# Design review: a minibinder against bacterial shikimate kinase

The target was bacterial shikimate kinase.

Target sequence: MLENDNNNIFLIGPMGSGKTSVGAIVAKILAKEFHDTDQEIEAGTGVDISYVFDVEGEMGFRKREEKLVTAITQKKNIVLATGGGAIESEKNRHCLASNGFVVYLETSLEDQVLRARPSGKRPLLQNVDPKKKLQELMHKRKSLYESIADTIVKTEGHNSHSLAKQVIENFDAHRNSKP

Starting binder sequence: MTQEEREELFEEIDRITQEELAKNLDKVTNEEGFEAFKKSVLAKVAPYKKKSKLIYEEAVKYTLKDIKEERLAAQ

Computed backbone of the complex, before any changes:
């Protein structure tokens, strides 16, 4: 059996966990190409992801996301920051788990609420109580994040640089532990 | 530039930024205080730009973004 070790790091976790910031730093330090699924959907469509949700619905957004994850995870030597809902697709979970080192950025509900507050940028938080909605999403998604994570990094009390350092240390330890 | 050298540069910029924040913690509570703090940080870390422009830009961007979000989020 050939290993699917493409030297990739995939960041998963809820909105507000810092996946983009942490991922960008990790990529720069490790000299890897950085990809962010939400940013690539925005670049490809020319509009914010909230507009994509408004026009195509969540199902349309998830189909775009699934195609993108499938393509990106075939690359080598990348860091990928995924949207918080990407793990809801079984196909995405398989692509991520099979093609890279999966890091779950585990973030408390309190920090998620604090970091998700900017209006207009989070389509799932429009016209709802953010705390209640984030609780619902976490209840739905937590076991999915855990099911594919190679490591879990808790974000509480850490800035983006500190988290990136932990991700890199865990990645290096993972690679060095292979007989 | 090695991975270790990139890590050290990022760490040094972060360290300088956190030291400056600690000296001004009570003042970095609004936009005016943050902008003054940012100017002070940029002056202190400016020499590191010559070592690697790419790491310098990333380190400054994300360390300042983290601080602004945490210090001004409740305002």
């Amino acid at each position: 059996m050939l290993e699917n070790d493409n030297n990739n790091i995939f960041l998963i976790g809820p909105m507000g966990s810092g996946k983009t910031s942490v991922g960008a730093i990790v990529a720069k330090i490790l000299a890897k190409e950085f990809h962010d699924t939400d940013q690539e959907i925005e670049a490809g469509t020319g509009v914010d992801i909230s507009y994509v949700f408004d026009v195509e619905g969540e199902m349309g957004f998830r189909k775009r996301e699934e195609k993108l994850v499938t393509a990106i995870t075939q690359k080598k030597n990348i860091v990928l920051a995924t949207g918080g809902g990407a793990i809801e697709s079984e196909k995405n979970r398989h692509c991520l788990a099979s093609n890279g080192f999966v890091v779950y950025l585990e973030t408390s509900l309190e920090d998620q609420v604090l970091r998700a507050r900017p209006s207009g940028k989070r389509p799932l938080l429009q016209n709802v109580d953010p705390k209640k909605k984030l609780q619902e999403l976490m209840h739905k998604r937590k076991s999915l994040y855990e099911s594919i994570a190679d490591t879990i990094v808790k974000t509480e009390g850490h800035n983006s640089h500190s988290l990136a350092k932990q991700v890199i240390e865990n990645f290096d330890a993972h690679r060095n532990s292979k007989p | 530039m090695t991975q270790e050298e990139r890590e050290e540069l990022f760490e040094e910029i972060d360290r300088i930024t956190q030291e400056e924040l600690a000296k001004n913690l009570d003042k970095v509570t609004n936009e005016e205080g943050f902008e003054a703090f940012k100017k002070s940080v940029l002056a202190k870390v400016a020499p590191y730009k010559k070592k690697s422009k790419l790491i310098y830009e990333e380190a400054v961007k994300y360390t300042l973004k983290d601080i602004k979000e945490e210090r001004l989020a409740a305002q």

All structures and effects on binding described here were computed predictions, not measurements.

## Helix 1 and the surface around target I29

Predicted binding of the target deteriorated sharply after E7K/F10Y/Y62F. In the starting design, binder E7 lay against target I29, F10 against target I25, I29 and H161, and Y62 against target S21, A24 and I25. The variant could not be placed reliably, and no single mutation could be blamed. The starting design remained the reference, the best design so far and the parent of the next variant.

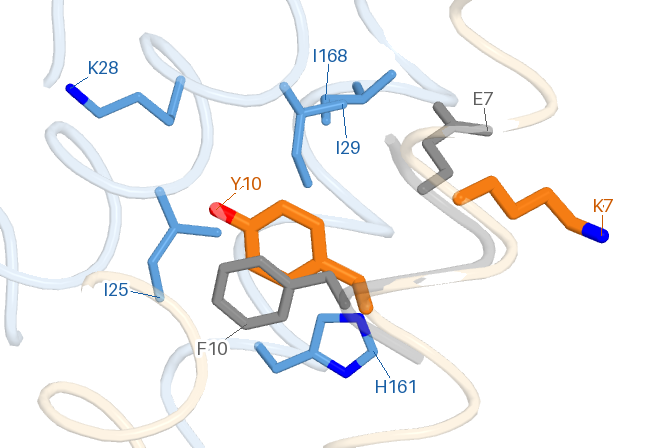
F10Y and E7K overlaid on the earlier pose near target I25, I29 and H161, with old side chains gray, new ones orange and target residues blue. In every panel, a dashed line is a polar contact in that particular model; the discussion ignores those that don't recur across predictions.

In the E7L variant, predicted recognition of the target was better. Leucine kept the glutamate's contact with target I29 and also reached target K165. A nonpolar side chain probably suited the isoleucine and the lysine's hydrocarbon stem better than a carboxylate did. E7L was carried forward.

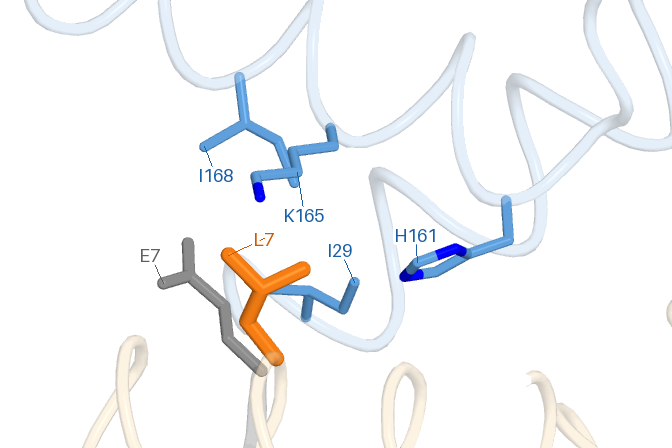
E7L beside target I29, H161, K165 and I168.

As far as modelled binding went, L7E/E11R/V28I was highly detrimental. It removed the new leucine and put a positive charge where binder E11 had touched target H161 and formed a salt bridge with target K165. Binder V28, in a loop, had made no consistent contact. No dependable pose emerged, but lost packing and repulsion from the lysine were plausible causes.

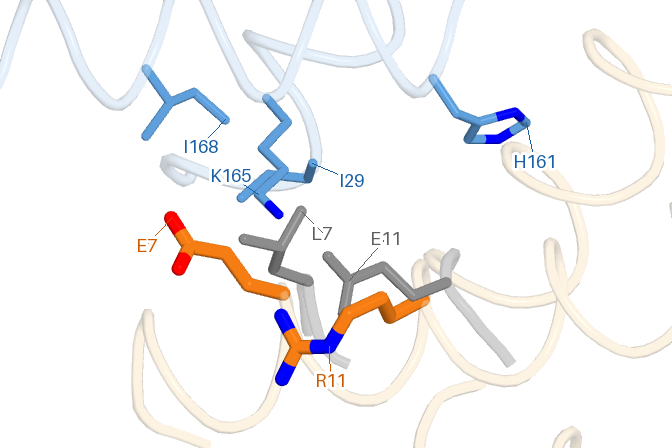
L7E and E11R near target I29, H161 and K165.

## Helix 3 along target S21, A24 and I25

Relative to the reference, Y62F made the predicted interaction weaker. Phenylalanine rested on target S21, A24 and I25 just as tyrosine had, so the contacts did not explain the loss. The hydroxyl apparently mattered despite having no identified hydrogen-bond partner, and the tyrosine stayed.

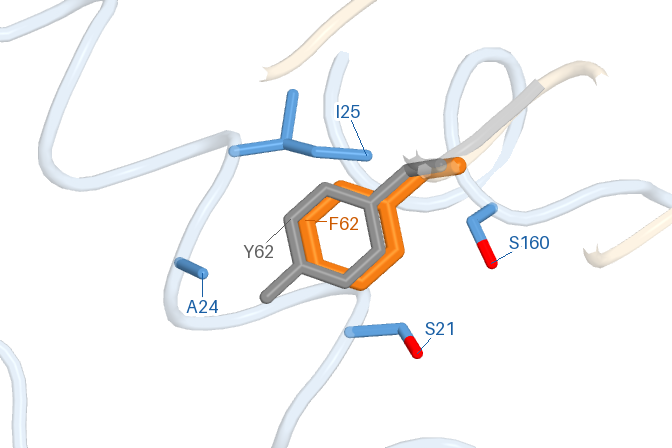
Y62F against target S21, A24, I25 and S160.

Computed binding deteriorated after K65D. Binder K65 had hydrogen-bonded to target S21, whereas the variant had no well-defined placement. The shorter aspartate may have failed to reach the serine, or its negative charge may have been unwelcome beside binder D66. The lysine was retained.

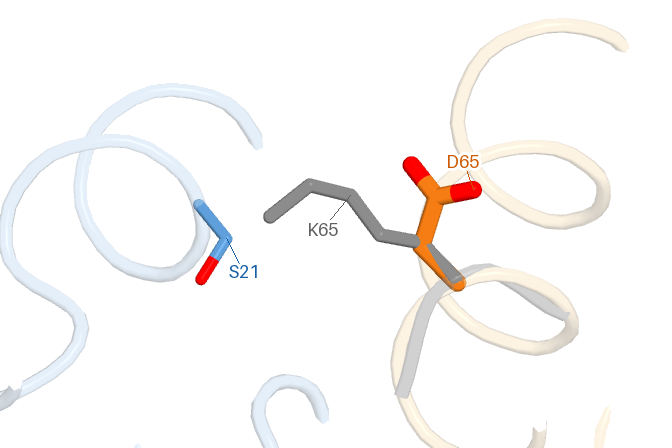
K65D next to target S21.

In the Y62L variant, predicted recognition was far poorer. The tyrosine's seat on target S21, A24 and I25 gave way to an uncertain pose. Since phenylalanine had preserved those contacts at a smaller cost, this surface seemed to need a broad aromatic ring, for which leucine's hydrophobicity was no substitute. The reference still carried only E7L.

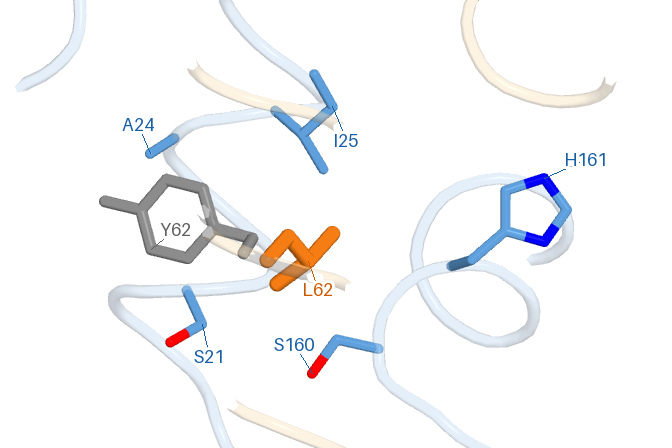
Y62L among target S21, A24, I25, S160 and H161.

## The patch at target N159, H161 and K165

For predicted binding, E11D/D14F/L54G was highly beneficial. Binder D11 kept the salt bridge to target K165 and hydrogen-bonded to target H161, which E11 had simply leaned on. Binder D14 had hydrogen-bonded to target N159 in the reference, while F14 lay against both N159 and H161. Binder position 54 only grazed target K28 before and after. Elsewhere, binder I55 gained contact with target I29, and binder K65 lost its bond to target S21, suggesting that bond was dispensable.

A shorter acid and a neighboring nonpolar group may together have fitted the histidine better, although no mutation's share was isolated. All three were carried forward.

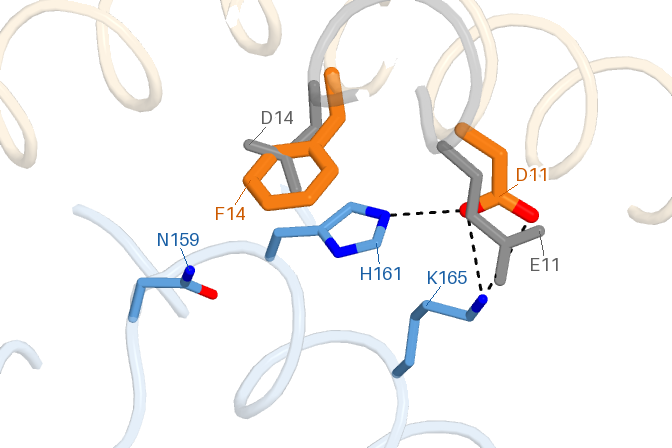
E11D and D14F facing target N159, H161 and K165.

## The edges near target K28 and L114

Compared with the new reference, R6W/E58Q/E69Y made the modelled interaction much weaker. Binder R6 had hydrogen-bonded to the backbone of target K28 and I29 while resting on I29. Binder E58 had contacted target K28, and E69 had only brushed target R115. The variant gave no trustworthy pose and was dropped. Tryptophan cannot reproduce arginine's spread of hydrogen-bond donors, which was one possible cause.

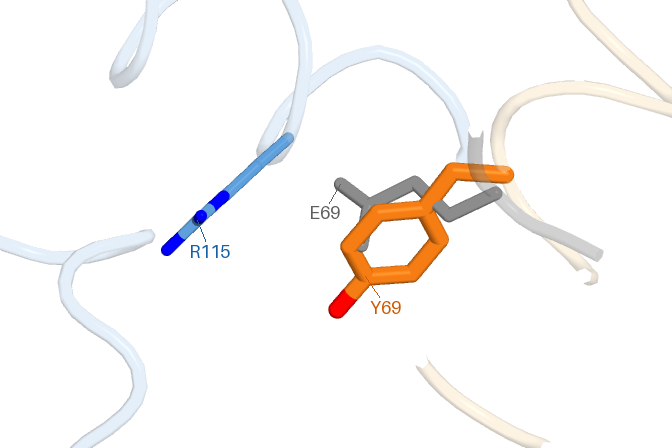
E69Y overlaid on the earlier pose near target R115.

Predicted binding remained comparable after A73S. Binder A73 had only skimmed target L114 and R117, and serine made no persistent contact. This end of helix 3 appeared to contribute little, and alanine was kept.

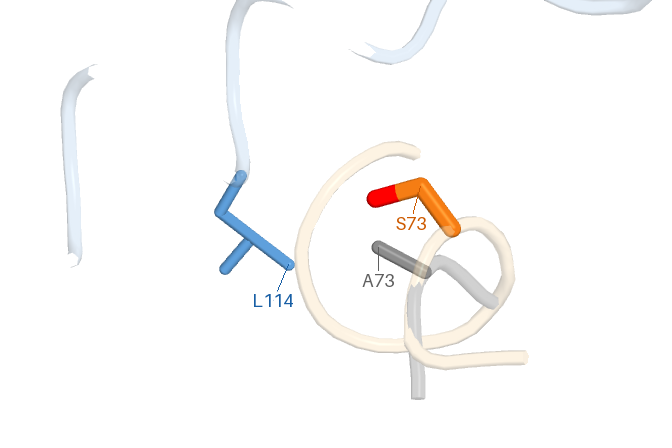
A73S near target L114.

In the Q3A/S52D/E58V variant, computed recognition was better. Binder V58 kept the glutamate's contact with target K28 and extended to target A24 and I25. Binder Q3 had touched target L30 and hydrogen-bonded to target D172, whereas A3 sat against target L2. Binder loop position 52 made no stable contact in either form, and binder F10 lost touch with target I29. Valine's fit to a largely nonpolar patch was a plausible source of the gain, though it was not tested alone. This variant became the reference.

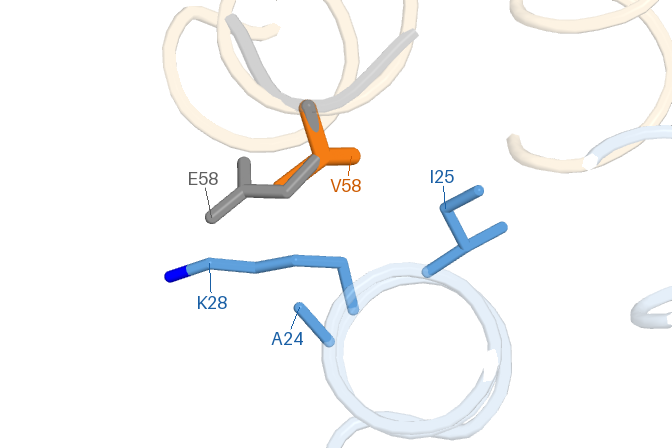
E58V against target A24, I25 and K28.

## The helix 1 residues facing target H161

As far as predicted binding went, F14V was neutral. Valine gave up the phenylalanine's contact with target N159 but stayed against target H161. Nonpolar contact with the histidine therefore seemed sufficient, with no need for a ring. The reference kept F14.

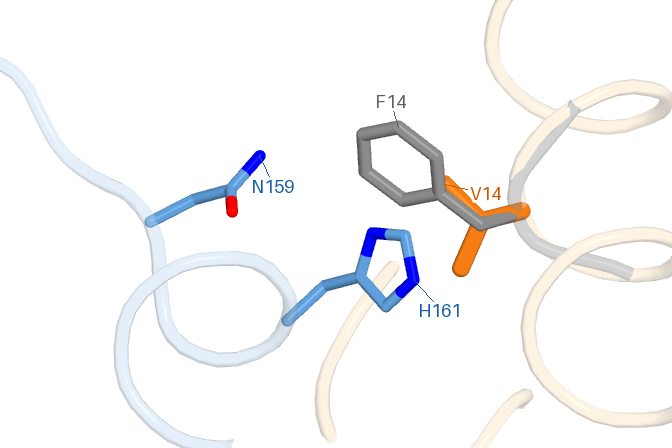
F14V beside target N159 and H161.

Relative to the reference, E4Y/F10N/F14D made the predicted interaction much weaker. Binder F10 had covered target I25 and H161, while N10 left I25, touched target I29 and H161, and hydrogen-bonded to the histidine. Binder D14 bonded to target N159 and still touched H161, and Y4 lost the glutamate's faint contact with target M1 and L2. Target H161 also gained hydrogen bonds from binder T63 and the backbone of binder A59, but lost its bond to binder D11. The new polar contacts apparently could not repay the lost nonpolar packing.

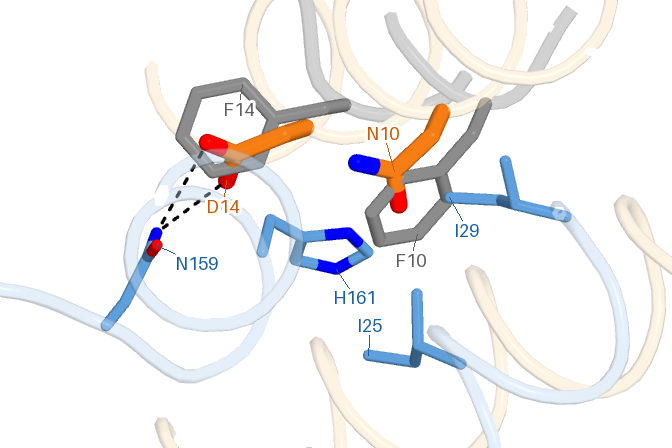
F10N and F14D near target I25, I29, N159 and H161.

Modelled binding deteriorated greatly after R6M/F10T/A73Y. Binder M6 still touched target I29 but lacked the arginine's bonds to the target backbone. Binder T10 hydrogen-bonded to target H161 in place of the ring's packing on I25 and H161, while binder D11 gained packing on that histidine. Binder Y73 exchanged alanine's contact with target L114 for a glancing one with target R117. The losses at positions 6 and 10 were the likelier causes, but could not be separated.

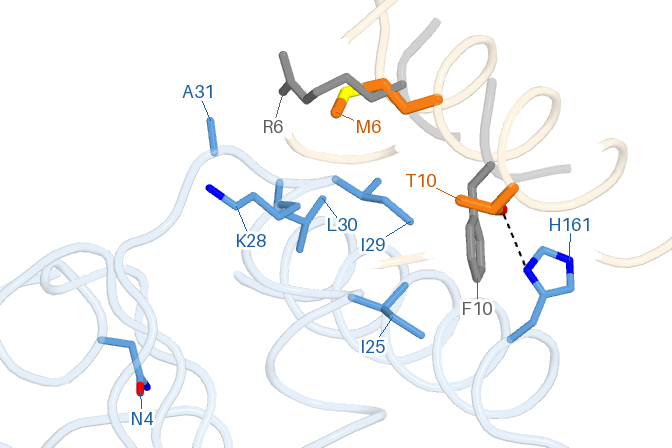
R6M and F10T near target I25, K28, I29 and H161.

## The ridge formed by target I25, K28 and I29

In the E4F/L7D/F10M variant, predicted recognition was poorer. Binder D7 formed a salt bridge with target K165 but gave up the leucine's contact with target I29, which binder I55 also lost. Binder M10 lay on target I25 and I29 instead of I25 and H161, and F4 lost the slight contact with the target's N-terminus. The added charge pair seemed not to compensate for the altered packing, and the reference stood.

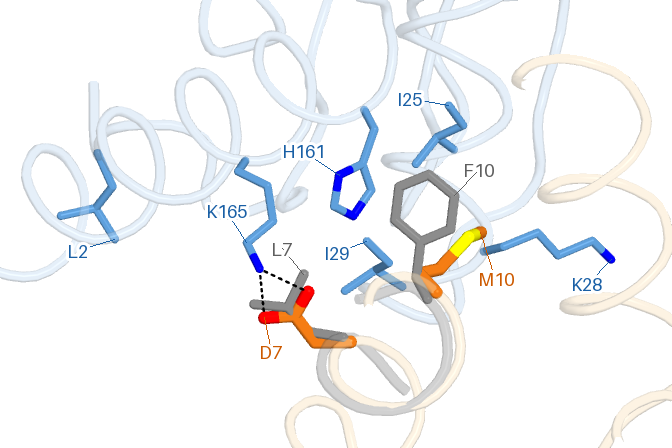
F10M and L7D near target I25, I29, H161 and K165.

For computed binding, A3L/L7I/V58W was highly detrimental. In the reference, binder A3 had met target L2, L7 had met target I29 and K165, and V58 had fitted against target A24, I25 and K28. The variant could not be positioned with confidence. Tryptophan may have overfilled the valine's site, although extra bulk at position 3 or altered branching at position 7 could also have contributed.

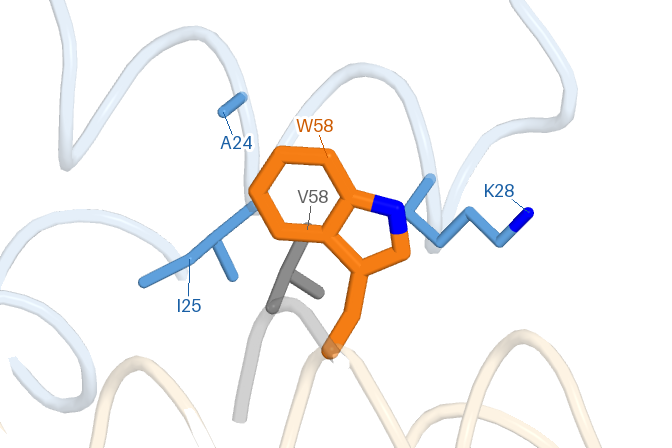
V58W beside target A24, I25 and K28.

## The interface as a whole

The best design carried Q3A/E7L/E11D/D14F/S52D/L54G/E58V. It had a confidently modelled interface and was predicted to bind far better than the starting design.

Final binder sequence: MTAEERLELFDEIFRITQEELAKNLDKVTNEEGFEAFKKSVLAKVAPYKKKDKGIYEVAVKYTLKDIKEERLAAQ

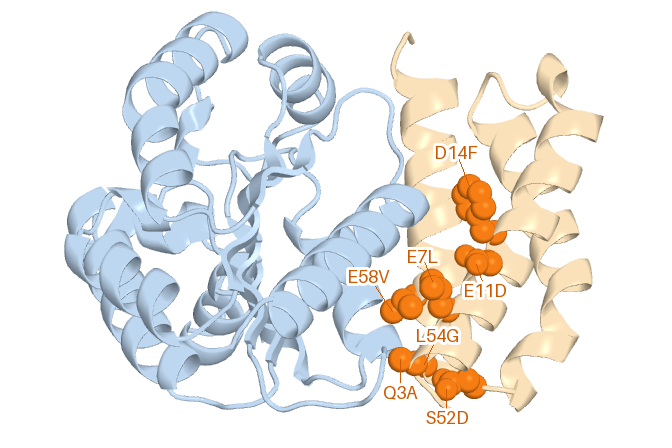
The final complex, with the target pale blue, the binder pale orange and side chains that differ from the start as orange spheres.

The predictions favored a binder whose helices 1 and 3 covered target A24, I25, K28, I29 and H161 with mostly nonpolar side chains. Single mutations supported leucine over glutamate at binder position 7, and tyrosine at 62 over phenylalanine and especially leucine. Combined mutations pointed less directly to phenylalanine at 10, a compact hydrophobic residue at 58 and a nonpolar one at 14, where valine and phenylalanine performed alike.

Around that core, the favored design used binder R6 to bond to the backbone of target K28 and I29, and binder D11 to engage target H161 and K165. Binder D66 bonded to target S160 and binder I55 lay on target K28 and I29, though neither was varied. The predictions argued against aspartate at binder position 65 and, more tentatively, against charge at 7, small polar residues at 10, a positive charge at 11, a bulky ring at 58 and replacement of R6. Variants that gained hydrogen bonds or salt bridges at the expense of core packing were predicted to bind less well.